# Fitting a minibinder to a loop on YajD

The binding site on YajD, a putative HNH nuclease from Bacillaceae, poses a problem of mixed chemistry. A loop and the adjoining helix present greasy side chains among charged groups and exposed backbone, so a binder has to cover the former without leaving the latter short of water or polar partners.

Target sequence: MNIKKRCGKIGCKALIGIKETYCSQHKNYNHKRYEQIRTSTEEGRAYKRFYDTKEWKSLRYQAMLRDGFICVCCGKEAKVCDHIIPTKVRWDLRLDINNTQSLCFECHNKKTKQDKIKYNL

Starting minibinder, 91 residues: SFIEVKRKLKNMKTAYLVIKGDNLIFNVKDEKLGQFLKYAQKTPKASKEELLEAVRILAKEIAESEEEFEEIVKAASELYDKVMEKYRKLQ

Predicted structure:
Amino acid sequence: MNIKKRCGKIGCKALIGIKETYCSQHKNYNHKRYEQIRTSTEEGRAYKRFYDTKEWKSLRYQAMLRDGFICVCCGKEAKVCDHIIPTKVRWDLRLDINNTQSLCFECHNKKTKQDKIKYNL
Amino acid sequence: SFIEVKRKLKNMKTAYLVIKGDNLIFNVKDEKLGQFLKYAQKTPKASKEELLEAVRILAKEIAESEEEFEEIVKAASELYDKVMEKYRKLQ
């Protein structure tokens, strides 16, 4: 009995032997890279949903009021409520007011770049 | 909708008086320790007397001397006059 399965590339309908992973046309297909792209897109949507919540908007206002609407780094008008430890690093701290700081756009951009290096994002 | 006046103080502190939307906010930033508080009240109902009373309480907590306490209170009074002048001109 010859059991067949579909090729491992999403959307490919080719039938292949059970010991194979991809058909001859897709033997160079990088499934790991595709899963990484799909996972990061879904993760990105989850973070976007958080920033639309009433809980976040209330926390942001309280944090920015605490900070006097002034950038804690440079003293210009604050434009952003920044997570000191990014939500991608510590999701459990996303609603901790002590993990927030008010920043202007310039300081936030600089801090975001520093975070990417510090946390390998 | 954003008006800021500030005054550098002794001991590496800076006093800020800010109007943001309906809020009048007094801050002191210490360059060594970071942000301090902050008294907020609604503009245009902001009262100079209420601000100065709140600032005296704040200044007792952060001032290292009677001279510094008086400097912070004086700064709040002068900054209030400046920020409210700018606010009225924008109305």

Every structure and binding outcome described here is computed, and none is measured.

At the start, the binder's Tyr16 and Val18 rest on target Ile70, and its Ile25 lies across target Leu65, Gly68 and Phe69. Binder Phe2, Lys20, Asn23 and Lys29 add further contacts. Each mutant is built from the best binder so far, called the baseline, and compared with it. Residues belong to the binder unless marked as the target's.

## The strands facing the target loop

The first mutant has lysine in place of Asn11, aspartate in place of Asn27 and lysine in place of Gln35. It scores far below the baseline and yields no reliable model of the complex. Of the original residues, only Asn27 brushes the target, near the target's Asp67, so repulsion between acids is one possible cause.

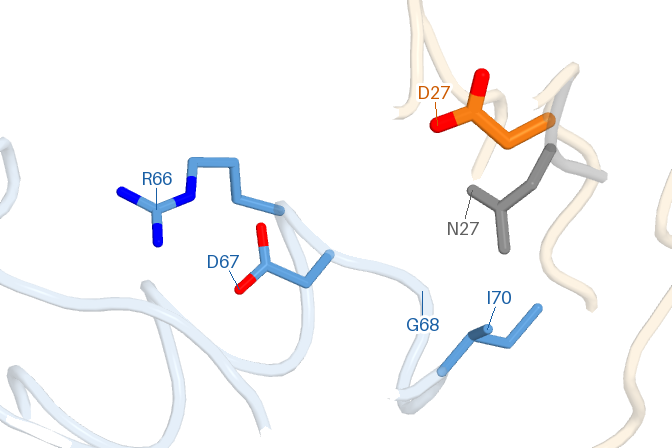
Aspartate (new, orange) in place of Asn27 (old, gray), overlaid on the baseline pose with target Arg66, Asp67, Gly68 and Ile70 (blue). These views use one predicted model apiece and draw its polar contacts as dashes; some don't hold up in repeat predictions, and the text doesn't count them.

Methionine in place of Val18, with arginine in place of Lys38, is predicted to be strongly deleterious. No convincing bound arrangement emerges. Valine suits a strand and fits against target Ile70, where the longer methionine may lack room, while Lys38 has no regular contact to lose.

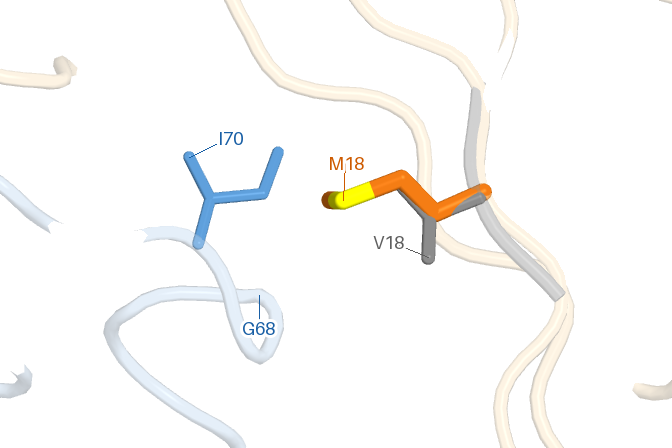
Methionine in place of Val18, overlaid on the baseline pose near target Gly68 and Ile70.

With arginine in place of Asn23 and lysine in place of Ile25, predicted binding is greatly reduced, and the binder's placement becomes uncertain. Asn23 normally hydrogen-bonds to target Tyr61, and Ile25 covers a nonpolar patch where burying a charge is probably costly.

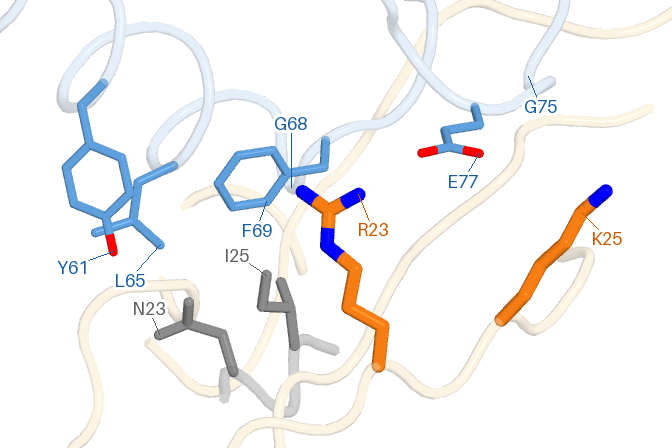
Arg23 and Lys25, overlaid on the baseline pose near target Tyr61, Leu65, Gly68 and Phe69.

Valine in place of both Asn27 and Lys29 scores far below the baseline, with no dependable pose. Lys29 hydrogen-bonds to the backbone of target Val72 and Cys73, which a valine side chain cannot do, although the mutation at 27 may also matter.

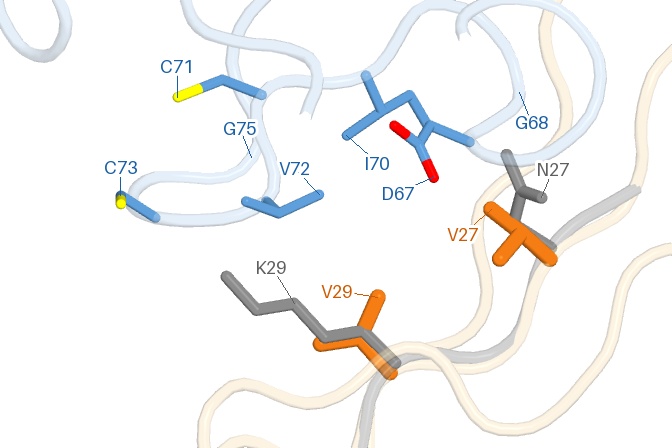
Val27 and Val29, overlaid on the baseline pose near target Asp67, Ile70, Val72 and Cys73.

A mutant with phenylalanine in place of Asn23 and arginine in place of Asn27 is predicted to bind much worse. Its contacts are unresolved, but phenylalanine cannot reproduce the hydrogen bond to target Tyr61, and both new side chains need more space.

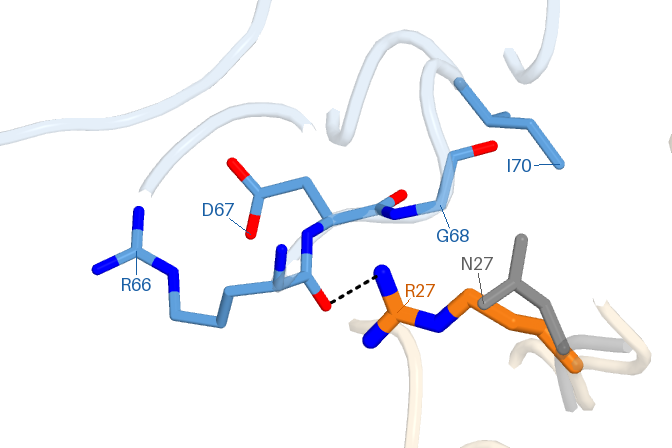
Arginine in place of Asn27, with target Arg66, Asp67, Gly68 and Ile70.

Combining tyrosine in place of Phe2, valine in place of Asn23 and glutamate in place of Lys38 sharply reduces predicted binding. The model settles on no clear complex. Valine removes the polar partner of target Tyr61, and tyrosine alters a ring that leans on target Glu77; either could contribute.

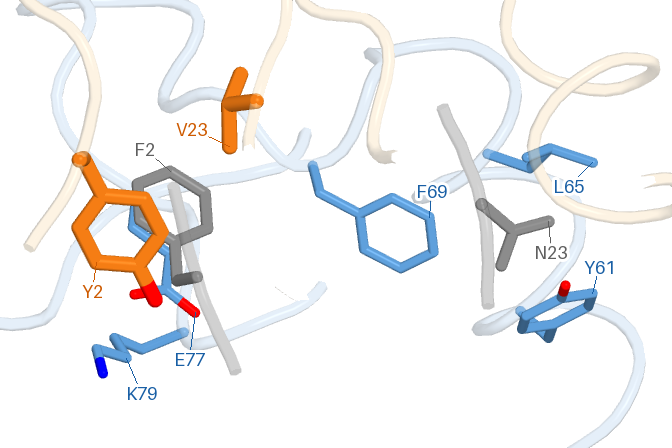
Tyr2 and Val23, overlaid on the baseline pose near target Tyr61, Leu65, Phe69 and Glu77.

Histidine in place of both Phe2 and Val18, plus arginine in place of Lys20, is predicted to be highly deleterious, leaving the docking uncertain. Histidine brings polarity to the greasy contact with target Ile70. Arginine stays positive, but may not match the way Lys20 lies on target Phe69 while forming a salt bridge with target Glu77.

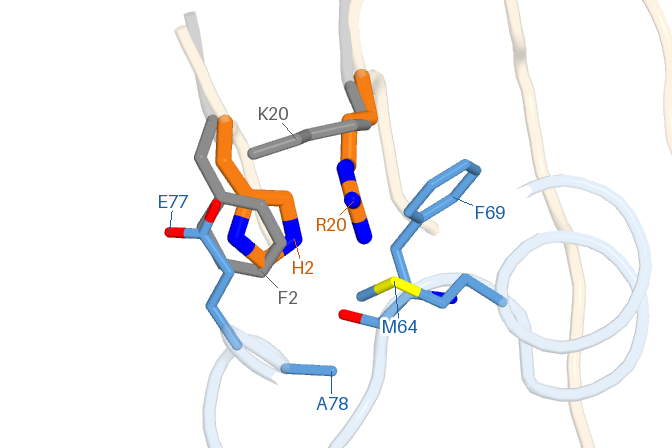
His2 and Arg20, overlaid on the baseline pose near target Phe69 and Glu77.

Aspartate in place of Phe2, paired with arginine in place of Asn27, scores far below the baseline and cannot be placed reliably. An acid beside target Glu77 plausibly repels it, though Arg27 also appears in an earlier low-scoring mutant.

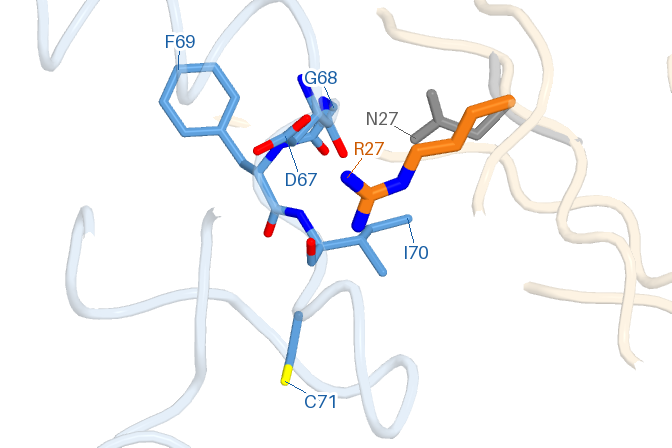
Arg27, overlaid on the baseline pose near target Asp67, Gly68 and Ile70.

With serine in place of Lys20, valine in place of Ile25 and lysine in place of Gln35, the binder is predicted to bind far worse. There is no trustworthy pose to inspect. Serine cannot form the salt bridge to target Glu77, and valine probably covers less of the patch around target Leu65.

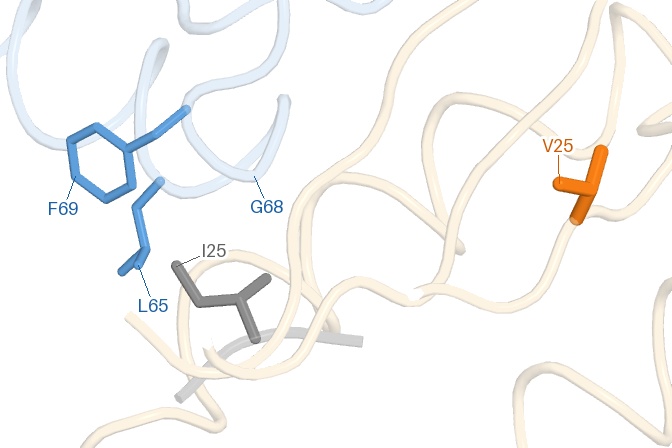
Val25, overlaid on the baseline pose near target Leu65, Gly68 and Phe69.

## The fourth strand and its neighbors

Methionine in place of Glu4, together with tyrosine in place of Phe36, is predicted to be beneficial, and this mutant becomes the baseline. Where Phe36 has no consistent contact, Tyr36 lies against target Asp67, Ile70 and Val72 and hydrogen-bonds to the backbone of target Ile70 and Cys71. Residue 4 only grazes target Ile70 and Gly75 in either form, yet removing a charge near that nonpolar surface may help too.

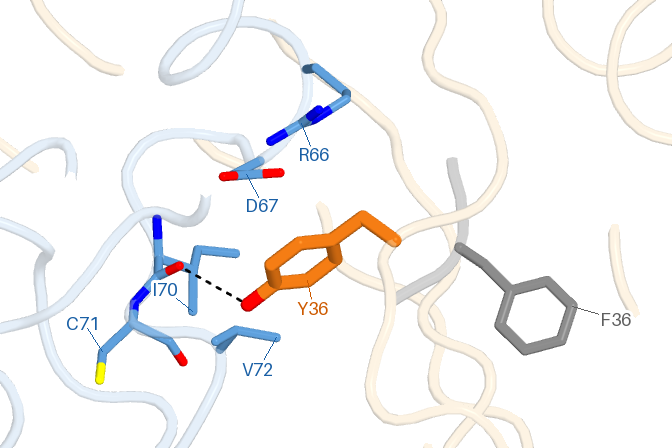
Tyrosine in place of Phe36, with target Asp67, Ile70, Cys71 and Val72.

Phenylalanine in place of Tyr36, glycine in place of Lys38 and arginine in place of Leu90 together improve predicted binding. All three carry forward, along with Met4. The ring at 36 loses its hydrogen bonds but still meets target Asp67, Ile70 and Val72, suggesting that the hydroxyl is dispensable. Positions 38 and 90 make no regular contact before or after, so the contacts do not explain the gain.

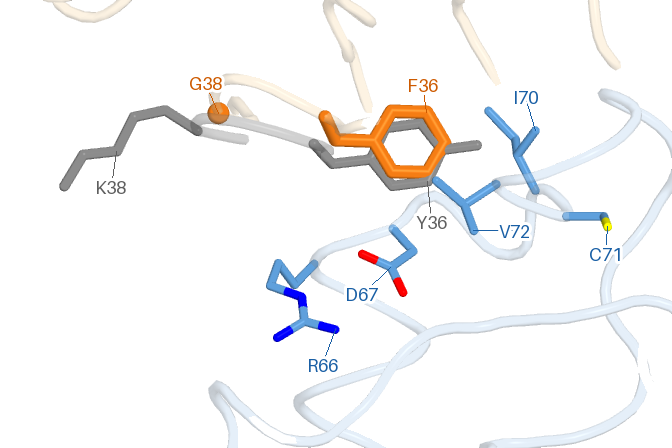
Phenylalanine in place of Tyr36 and glycine in place of Lys38, with target Asp67, Ile70 and Val72.

A mutant with arginine in place of both Phe2 and Lys29, and tryptophan in place of Phe36, scores far below this new baseline. Arg2 gains a hydrogen bond to the backbone of target Phe69, and Trp36 gains one to target Asp67. However, the binder shifts, Trp36 leaves target Val72, and Arg29 loses the backbone bond to that same residue. The new bonds apparently do not compensate.

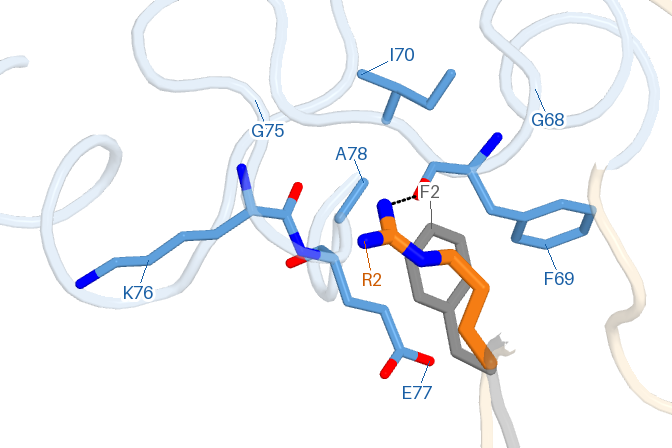
Arginine in place of Phe2 near target Phe69 and Glu77, with the old binder overlaid on the new pose.

Leucine in place of each of Val18, Phe36 and Tyr39 is predicted to be severely deleterious, and no credible complex results. In the baseline, Val18 and Phe36 both touch target Ile70, while Tyr39 rests on target Arg66. Because leucine is also hydrophobic, shape probably matters at one or more of these positions.

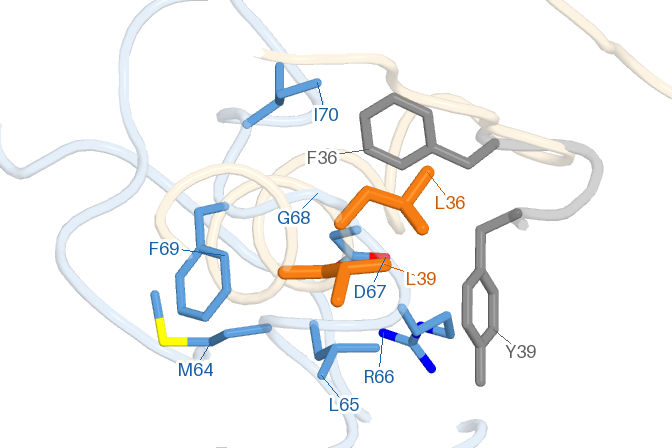
Leu36 and Leu39, overlaid on the baseline pose near target Arg66, Asp67 and Ile70.

With isoleucine in place of both Phe2 and Lys20, and phenylalanine in place of Tyr39, predicted binding is much reduced. As the binder moves, Phe39 adds contact with target Leu65 and Met4 settles on target Ile70. These gains may be outweighed by Ile2 losing target Phe69 and Ile20 losing the salt bridge to target Glu77.

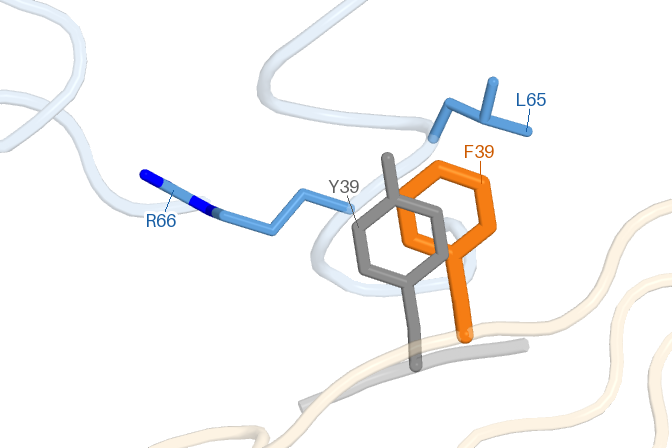
Phenylalanine in place of Tyr39, with target Leu65 and Arg66.

## The central patch and its polar rim

Threonine in place of both Val18 and Asn27, with leucine in place of Ile25, is predicted to bind worse, though the drop is less severe. In a shifted pose, Leu25 keeps the same partners and Thr27 remains peripheral. Thr18 trades contact with target Ile70 for a hydrogen bond to the backbone of target Gly68, possibly a poor exchange.

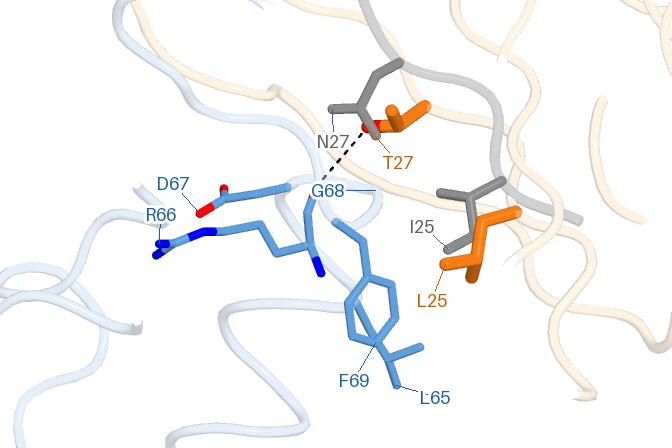
Leucine in place of Ile25 and threonine in place of Asn27, with target Leu65, Arg66, Gly68 and Phe69.

Serine in place of Lys20, alanine in place of Tyr39 and lysine in place of Glu67 together score far below the baseline. Ser20 still touches target Phe69 but lacks the salt bridge, and Ala39 only skims target Leu65 and Arg66. These losses are the likelier causes, since binder position 67 has no stable contact in either form.

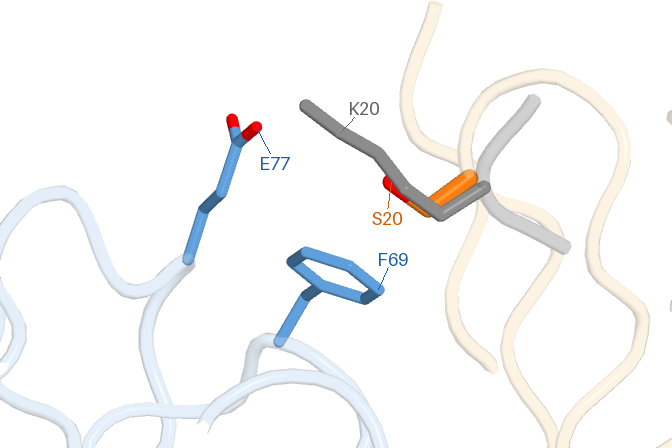
Serine in place of Lys20, with target Phe69 and Glu77.

Glutamate in place of Asn23, with leucine in place of Val83, greatly reduces predicted binding. Glu23 keeps both the hydrogen bond to target Tyr61 and the contact with target Leu65, and residue 83 sits in a helix outside the interface. The contacts leave this result unexplained.

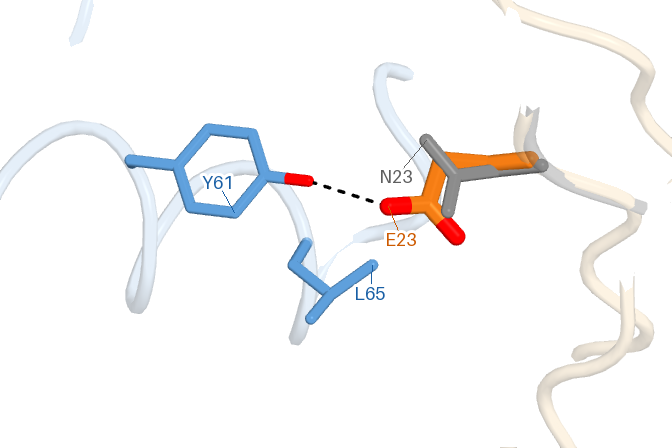
Glutamate in place of Asn23 near target Tyr61 and Leu65, with the old binder overlaid on the new pose.

## The whole interface

The best design has methionine in place of Glu4, glycine in place of Lys38 and arginine in place of Leu90. It is predicted to bind far better than the starting binder, with a confidently modelled interface, although no mutant isolates any one of these mutations.

Its sequence: SFIMVKRKLKNMKTAYLVIKGDNLIFNVKDEKLGQFLGYAQKTPKASKEELLEAVRILAKEIAESEEEFEEIVKAASELYDKVMEKYRKRQ

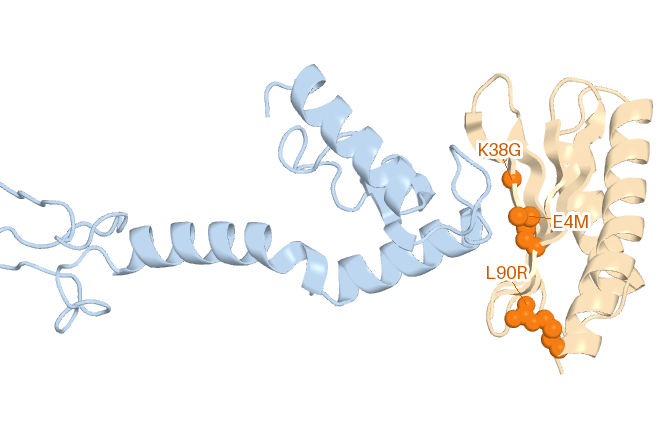
The final complex, with the target pale blue, the binder pale orange and side chains that differ from the start as orange spheres.

The predictions favor a nonpolar center of well-matched shapes: Tyr16 and the compact Val18 on target Ile70, Ile25 across target Leu65, Gly68 and Phe69, and phenylalanine or tyrosine at 36 reaching target Ile70 and Val72. Around it, they favor an aromatic Phe2 against target Phe69 and Glu77, Tyr39 on target Arg66, and Gln41 on target Leu65. The preferred polar contacts are Lys20 with target Glu77, a small neutral Asn23 with target Tyr61, and Lys29 with the backbone of target Val72.

Because the mutations come in groups, the cautions are inferences. The predictions disfavor polar or charged residues at 18 and 25, loss of the lysine at 20, and marked changes of size at 36 and 39. They also suggest that an extra hydrogen bond is a poor bargain here when it costs existing nonpolar contact.